Scientist: The target is the tRNA(Ile)-lysidine synthase substrate-binding domain-containing protein from Cellulomonadaceae.

Target sequence: MVVDVRVLAGALDAVRRRALRLAAVQAGCPAGSLHRVHVLALDALVVDWHGQGPVDLPGGVAARRACGRLFLGPAGPEHDGRQER

Starting nanobody, numbered sequentially: EVQLVESGGGLVQTGGSLRLSCTASGSNFNFKAMGWYRQVPGTQYELVAGITIGGITSYEDSVKGRFTISRDNAKNTLYLQMNSLKPEDTGMYYCAGISSSAKSWSWGQGTQVTVSS

The predicted pose of the binder on its target:
């Protein structure tokens, strides 16, 4: 999922955080595993940006900021060990 | 069920160009998000570029200005135009997408890109 930081940064905190939670779920995060700590870490990419690296989310999802946009998606292909272990 | 198949990889010299294609098979090209990832053996996967169904794009900083992601919904195809290629762009390139009806990402099998000096 791709999210425009300028649009989110202009929203009230509650609206912004709800939108970020929804984007994470739409990117494949299990909703039951997505807690406040994850949402706040994700929110920091919007409102407290200082060039930090990707945020790890439940379900093998990662979020990163580049060029005024967030991308939420998998860190890579995941197989349950059939390939190597 | 949707299958993704990449094509367009190959060997190219530094400064050259390649265009990767990813064609989806199945009933609908209804991905709410898609992306290109790459892996150099012995390293982790790197998101190269992403695109939403609405056409909003995201690029890794190292490829911004050289690579262009696009999608053609009528042809069920995702593209990556790669210009000004460098040896560090060498790797296996994967197409990935999540449809509006899916809870997990679909992946292609990958296409090799090799950039020589």
């Amino acid at each position: 999922m791709v999210v425009d930081v300028r649009v989110l940064a202009g929203a009230l905190d509650a609206v912004r955080r709800r939108a970020l939670r929804l984007a994470a779920v739409q990117a494949g995060c299990p909703a039951g595993s997505l807690h406040r700590v994850h949402v706040l870490a994700l929110d920091a990419l919007v409102v407290d940006w200082h060039g930090q690296g990707p945020v790890d989310l439940p379900g093998g999802v990662a979020a990163r900021r580049a060029c005024g946009r967030l991308f939420l998606g998998p860190a890579g292909p995941e197989h349950d060990g059939r390939q190597e272990r | 069920e949707v299958q993704l198949v990449e094509s367009g990889g190959g060997l190219v010299q530094t400064g050259g160009s390649l265009r990767l294609s990813c064609t989806a098979s199945g009933s609908n090209f209804n991905f709410k998000a898609m992306g290109w990832y790459r892996q150099v053996p012995g390293t982790q996967y790197e998101l190269v570029a992403g695109i939403t169904i609405g056409g909003i794009t995201s690029y890794e900083d190292s490829v911004k200005g050289r690579f262009t992601i696009s999608r053609d919904n009528a042809k069920n195809t995702l593209y990556l135009q790669m210009n000004s290629l460098k040896p560090e762009d060498t790797g296996m390139y994967y197409c990935a997408g999540i449809s509006s009806s899916a809870k997990s990402w679909s992946w292609g099998q990958g296409t090799q890109v090799t950039v020589s000096s």

Colleague: All structures and binding effects here are computed, not measured.

Scientist: What does the first step, A33V/T52N/T57N in the nanobody, do?

Colleague: It is predicted to stabilize the complex and becomes the running best. In CDR1, alanine 33 meets only target M1, while the larger valine also reaches F71. In CDR2, N52 keeps threonine's packing against target V2 and adds a hydrogen bond to its backbone. Position 57 retains its backbone hydrogen bond to target R69, and binder K32 loses contact with M1. The added contacts plausibly help, but no single mutation can take the credit.

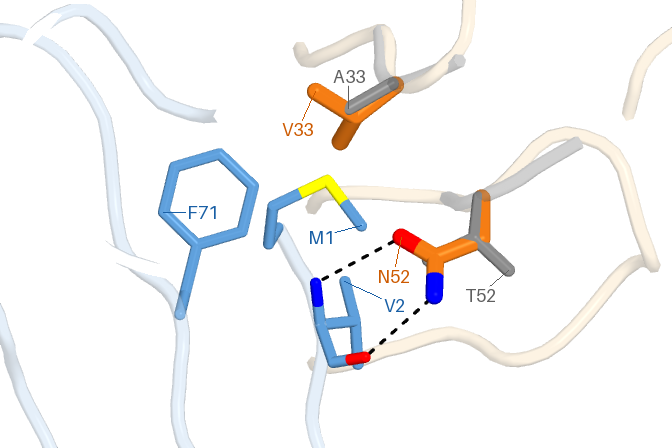
A33V and T52N near target M1, V2 and F71, with old side chains gray, new ones orange and target residues blue. Dashes in these pictures mark polar contacts in a single prediction; the text goes by what most predictions agree on, which may be fewer bonds.

Scientist: What about I98N in CDR3?

Colleague: It ranks far lower. The isoleucine only grazes target Q26 and A27, yet asparagine leaves no reliable pose. Such light contact doesn't explain the drop; perhaps the hydrophobic side chain supports the loop.

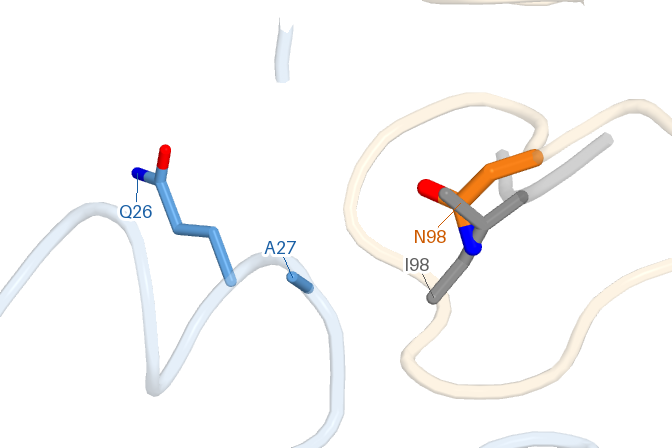
I98N beside target Q26 and A27.

Scientist: And K103F, in the same loop?

Colleague: The ranking hardly moves, so K103 stays. Lysine and phenylalanine both just brush target G28, apparently leaving the ring little to pack against.

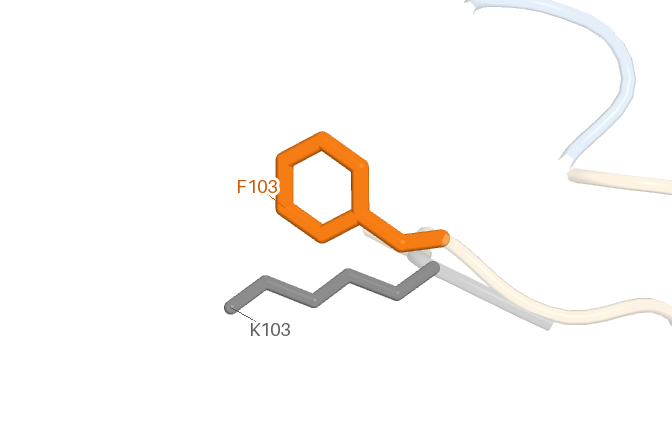
K103F, with no target residue close enough to draw.

Scientist: How does I98T fare?

Colleague: It scores far below the running best, and its placement is uncertain. Threonine branches like isoleucine but is smaller and polar. Together with asparagine, it suggests that position 98 needs hydrophobic bulk, despite its faint contact with target Q26 and A27.

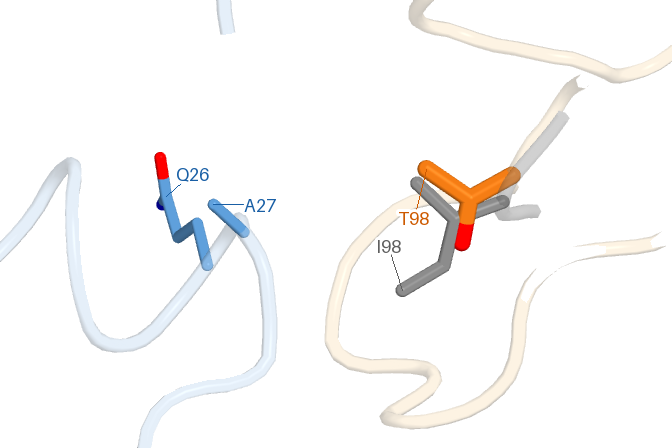
I98T near target Q26 and A27.

Scientist: What happens with I56Q in CDR2?

Colleague: This is expected to be a stronger binder, and it is carried forward. Isoleucine lies against target V2 and R69. Glutamine keeps only V2, while binder S58 picks up R69. A polar side chain may be more comfortable near that charged arginine, though it gains no hydrogen bond to the target.

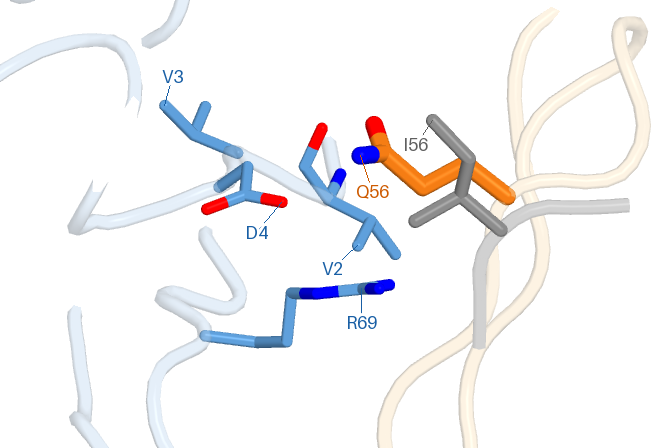
I56Q with target V2, V3, D4 and R69.

Scientist: And V33L in CDR1?

Colleague: The calculation strongly disfavors it. Valine rests against target M1 and F71, whereas leucine yields no dependable pose. Both are hydrophobic, so I infer that the longer side chain doesn't fit.

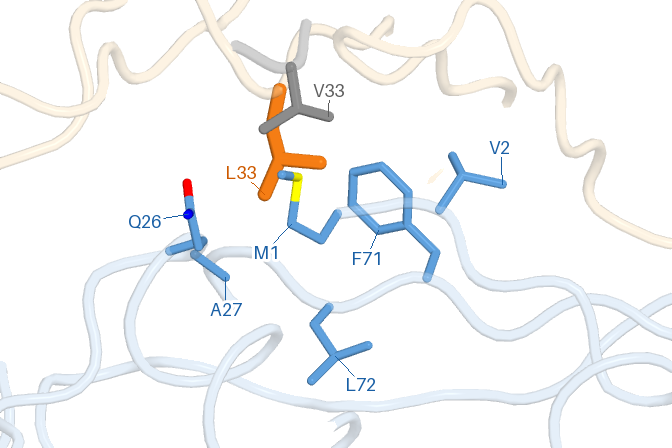
V33L laid onto the earlier pose, with target M1, V2, Q26, A27, F71 and L72.

Scientist: What does S58Y do in CDR2?

Colleague: It ranks higher and is the new running best. Serine touches target V2 and R69; tyrosine keeps both and adds R64, A66, L70 and F71. Its broad ring probably covers nonpolar surface on the target's strands, including the arginines' carbon stems, that serine leaves open.

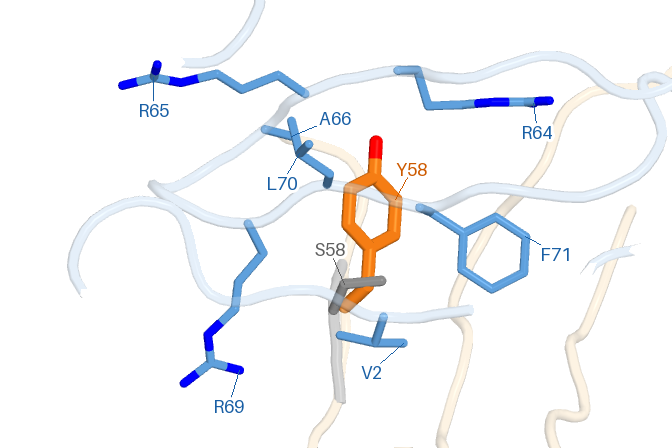
S58Y with target V2, R64, R65, A66, R69, L70 and F71.

Scientist: Back at position 56, what about Q56T?

Colleague: It scores about level, so Q56 remains. Threonine keeps target V2 and touches R69, as isoleucine does. Polarity therefore seems a likelier reason for glutamine's earlier gain than letting go of R69.

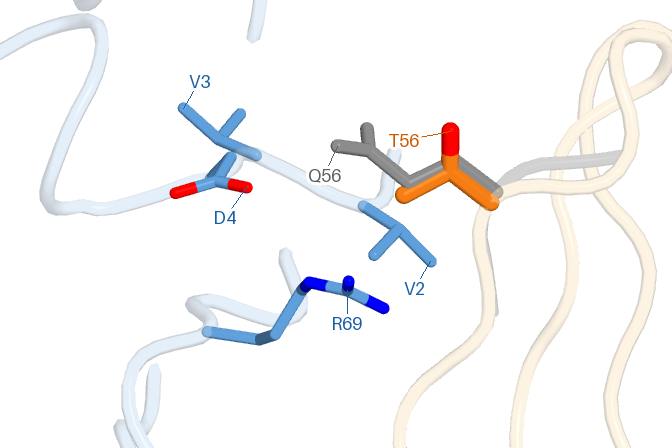
Q56T with target V2, V3, D4 and R69.

Scientist: How about S104R in CDR3?

Colleague: Predicted binding is essentially unchanged, and S104 stays. Serine has no lasting contact with the target, and arginine only skims its E78. The opposite charges could attract, but no steady salt bridge appears.

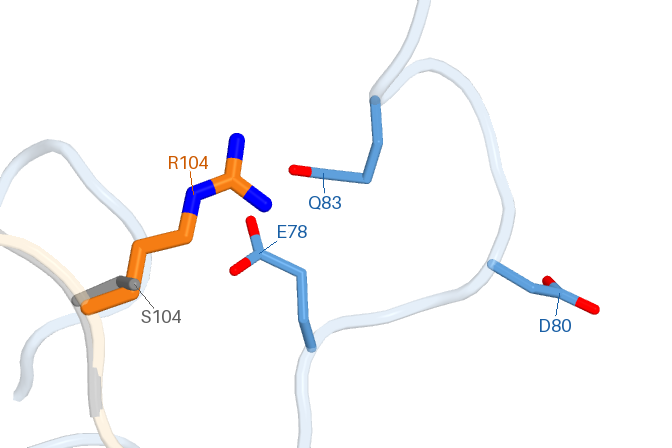
S104R with target E78, D80 and Q83.

Scientist: What comes of K32H/Y58F/Y59W?

Colleague: That set is predicted to destabilize the complex and is dropped. In CDR1, H32 preserves lysine's hydrogen bond to the target Q26 backbone. In CDR2, F58 keeps tyrosine's partners, and W59 lightly touches target R69 as well as the A66 and C67 that Y59 grazes. These similar contacts don't explain the decline or single out a culprit.

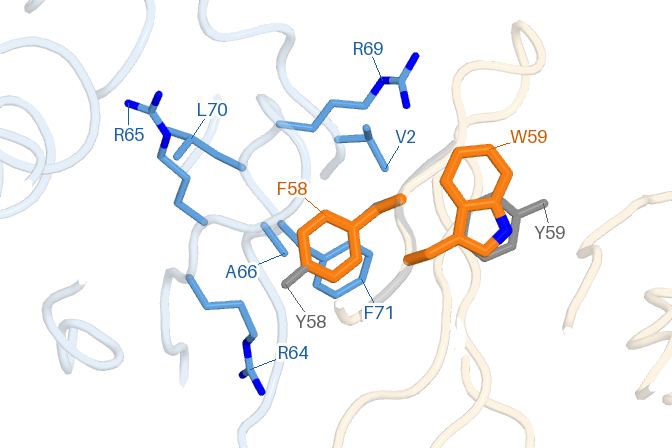
Y58F and Y59W with target V2, R64, R65, A66, R69, L70 and F71.

Scientist: And K103R?

Colleague: It ranks about the same and isn't kept. Arginine retains the positive charge and the glancing contact with target G28. Since phenylalanine is neutral too, this position seems to contribute little.

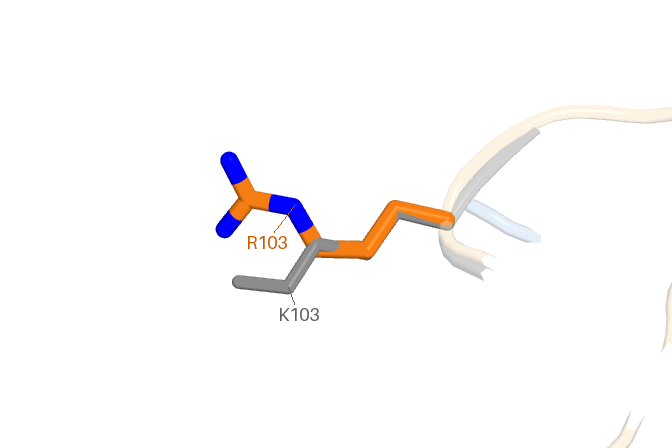
K103R, with no target residue near enough to show.

Scientist: What about G50S/N57S/Y58F, all in CDR2?

Colleague: It scores far below the running best. There, G50 sits just within reach of target V2 and F71, N57 holds R69 through a backbone hydrogen bond and a second hydrogen bond, and Y58 spans the strands. The variant has no trustworthy pose. Crowding at 50 or losing the amide at 57 could matter, but the three effects can't be separated.

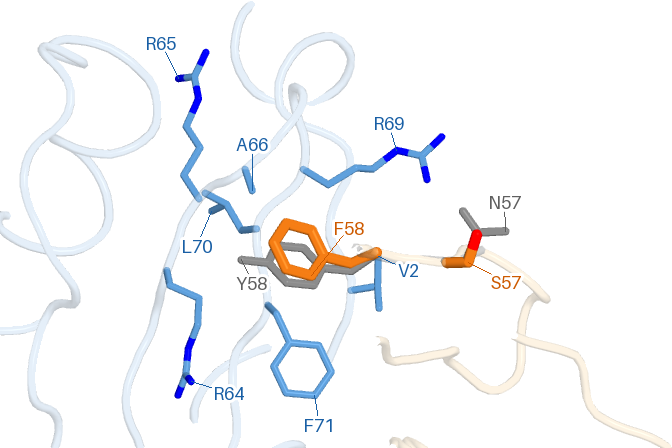
Y58F and N57S laid onto the earlier pose, with target V2, R64, R65, A66, R69, L70 and F71.

Scientist: What does Y58V do alone?

Colleague: This is expected to be a much weaker binder. Of tyrosine's target partners, valine retains only R69 and F71. Binder K32 and N52 also lose their hydrogen bonds to the target backbone, and Q56 leaves target V2. The ring may thus help seat the surrounding interface, which a small hydrophobic group apparently cannot do.

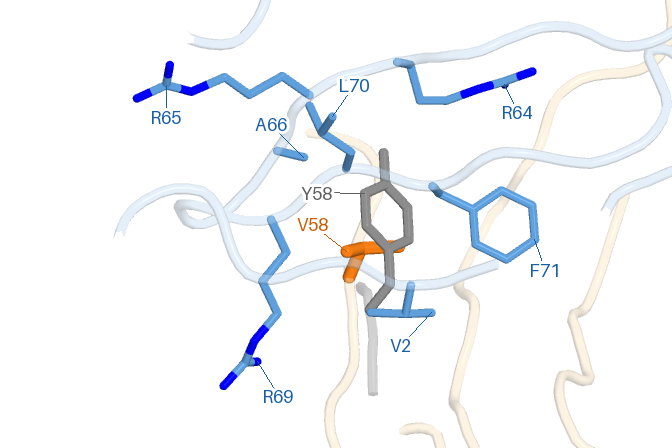
Y58V with target V2, R64, R65, A66, R69, L70 and F71.

Scientist: How does G50P/N52V/N57S turn out?

Colleague: It is heavily disfavored, with no settled pose. Proline constrains the backbone near target V2 and F71, valine lacks N52's amide for bonding to the V2 backbone, and serine shortens the side chain by target R69. Any of these might contribute.

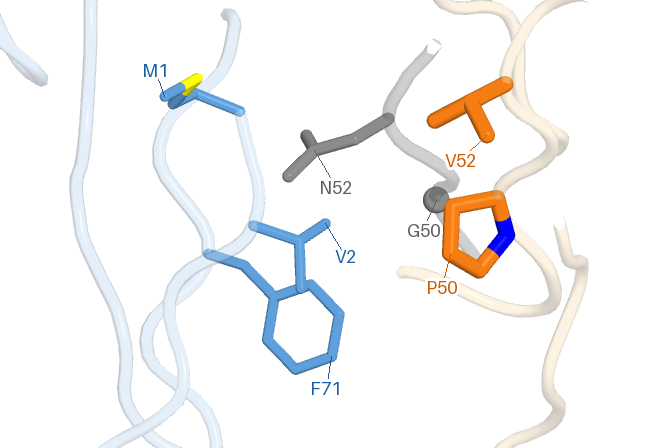
N52V and G50P near target M1, V2 and F71.

Scientist: And G50S/N57L/Y58F?

Colleague: It ranks far lower, and the calculation can't place it reliably. Leucine's side chain cannot hydrogen-bond to target R69. Serine at 57 fares badly with the same companion mutations, so the trouble could lie in those or in losing asparagine.

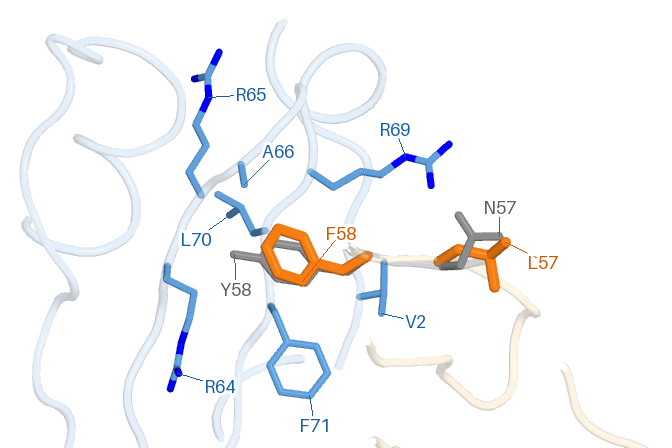
Y58F and N57L laid onto the earlier pose, with target V2, R64, R65, A66, R69, L70 and F71.

Scientist: What about S104G?

Colleague: The calculation has no real preference, so serine stays. Neither residue holds a steady target contact, consistent with a tolerant position outside the main interface.

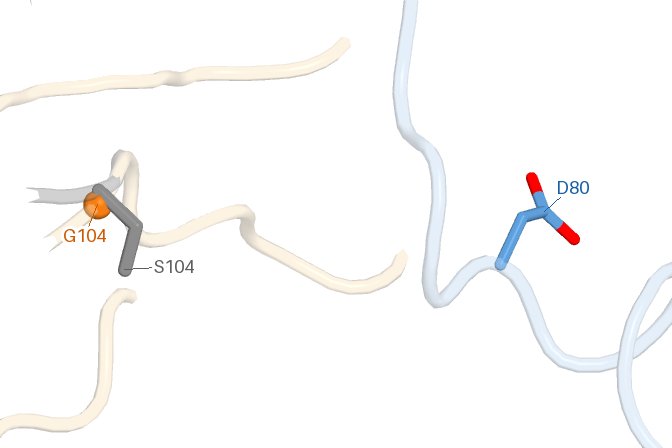
S104G near target D80.

Scientist: What does V33Y/Y58N/W105F do?

Colleague: It is predicted to destabilize the complex greatly, leaving no credible pose. Tyrosine 33 may crowd target M1 and F71, and asparagine removes the ring at 58. In CDR3, W105 packs against target G73 and P74 and hydrogen-bonds to the A27 backbone; phenylalanine lacks its ring NH. Their individual costs are unknown.

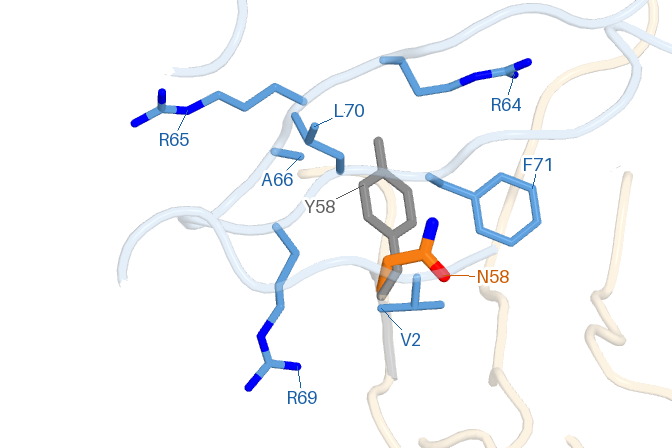
Y58N laid onto the earlier pose, with target V2, R64, R65, A66, R69, L70 and F71.

Scientist: Which design is best overall?

Colleague: The one carrying A33V/T52N/I56Q/T57N/S58Y. It ranks far above the start, and its interface is predicted with confidence.

Final sequence: EVQLVESGGGLVQTGGSLRLSCTASGSNFNFKVMGWYRQVPGTQYELVAGINIGGQNYYEDSVKGRFTISRDNAKNTLYLQMNSLKPEDTGMYYCAGISSSAKSWSWGQGTQVTVSS

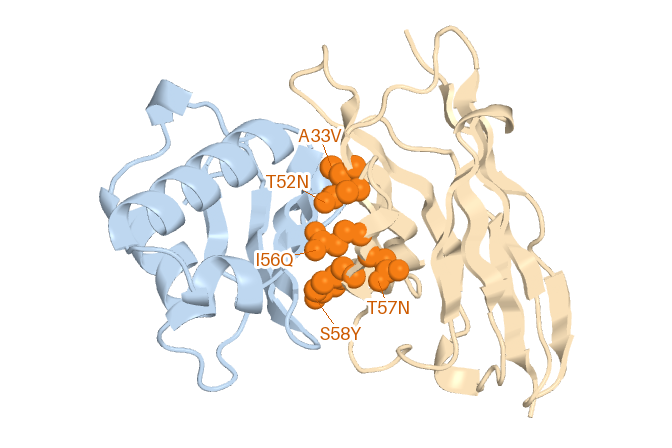
The final complex, target pale blue and binder pale orange, with side chains that differ from the start as orange spheres.

Scientist: What does this target want from a binder?

Colleague: The predictions favor covering its strands around M1, V2 and R64 to F71. That means a broad ring, tyrosine, at binder position 58, a compact hydrophobic valine at 33, and a polar glutamine or threonine at 56. The favored design also hydrogen-bonds to target Q26, V2 and R69 through K32, N52 and N57, respectively, though none is tested alone.

Binder Y37, Y45, W105 and W107 lay aromatic side chains along the target's G73 to P77 stretch, while framework L47 meets target R64 and F71, and K64 meets C67. Their individual importance is untested too.

The predictions argue against shrinking 58, enlarging 33 beyond valine, or swapping I98 for a small polar residue. Keeping G50 is prudent, although it is only ever replaced alongside N57 and another residue. The mutations tried at 103 and 104 offer no predicted gain.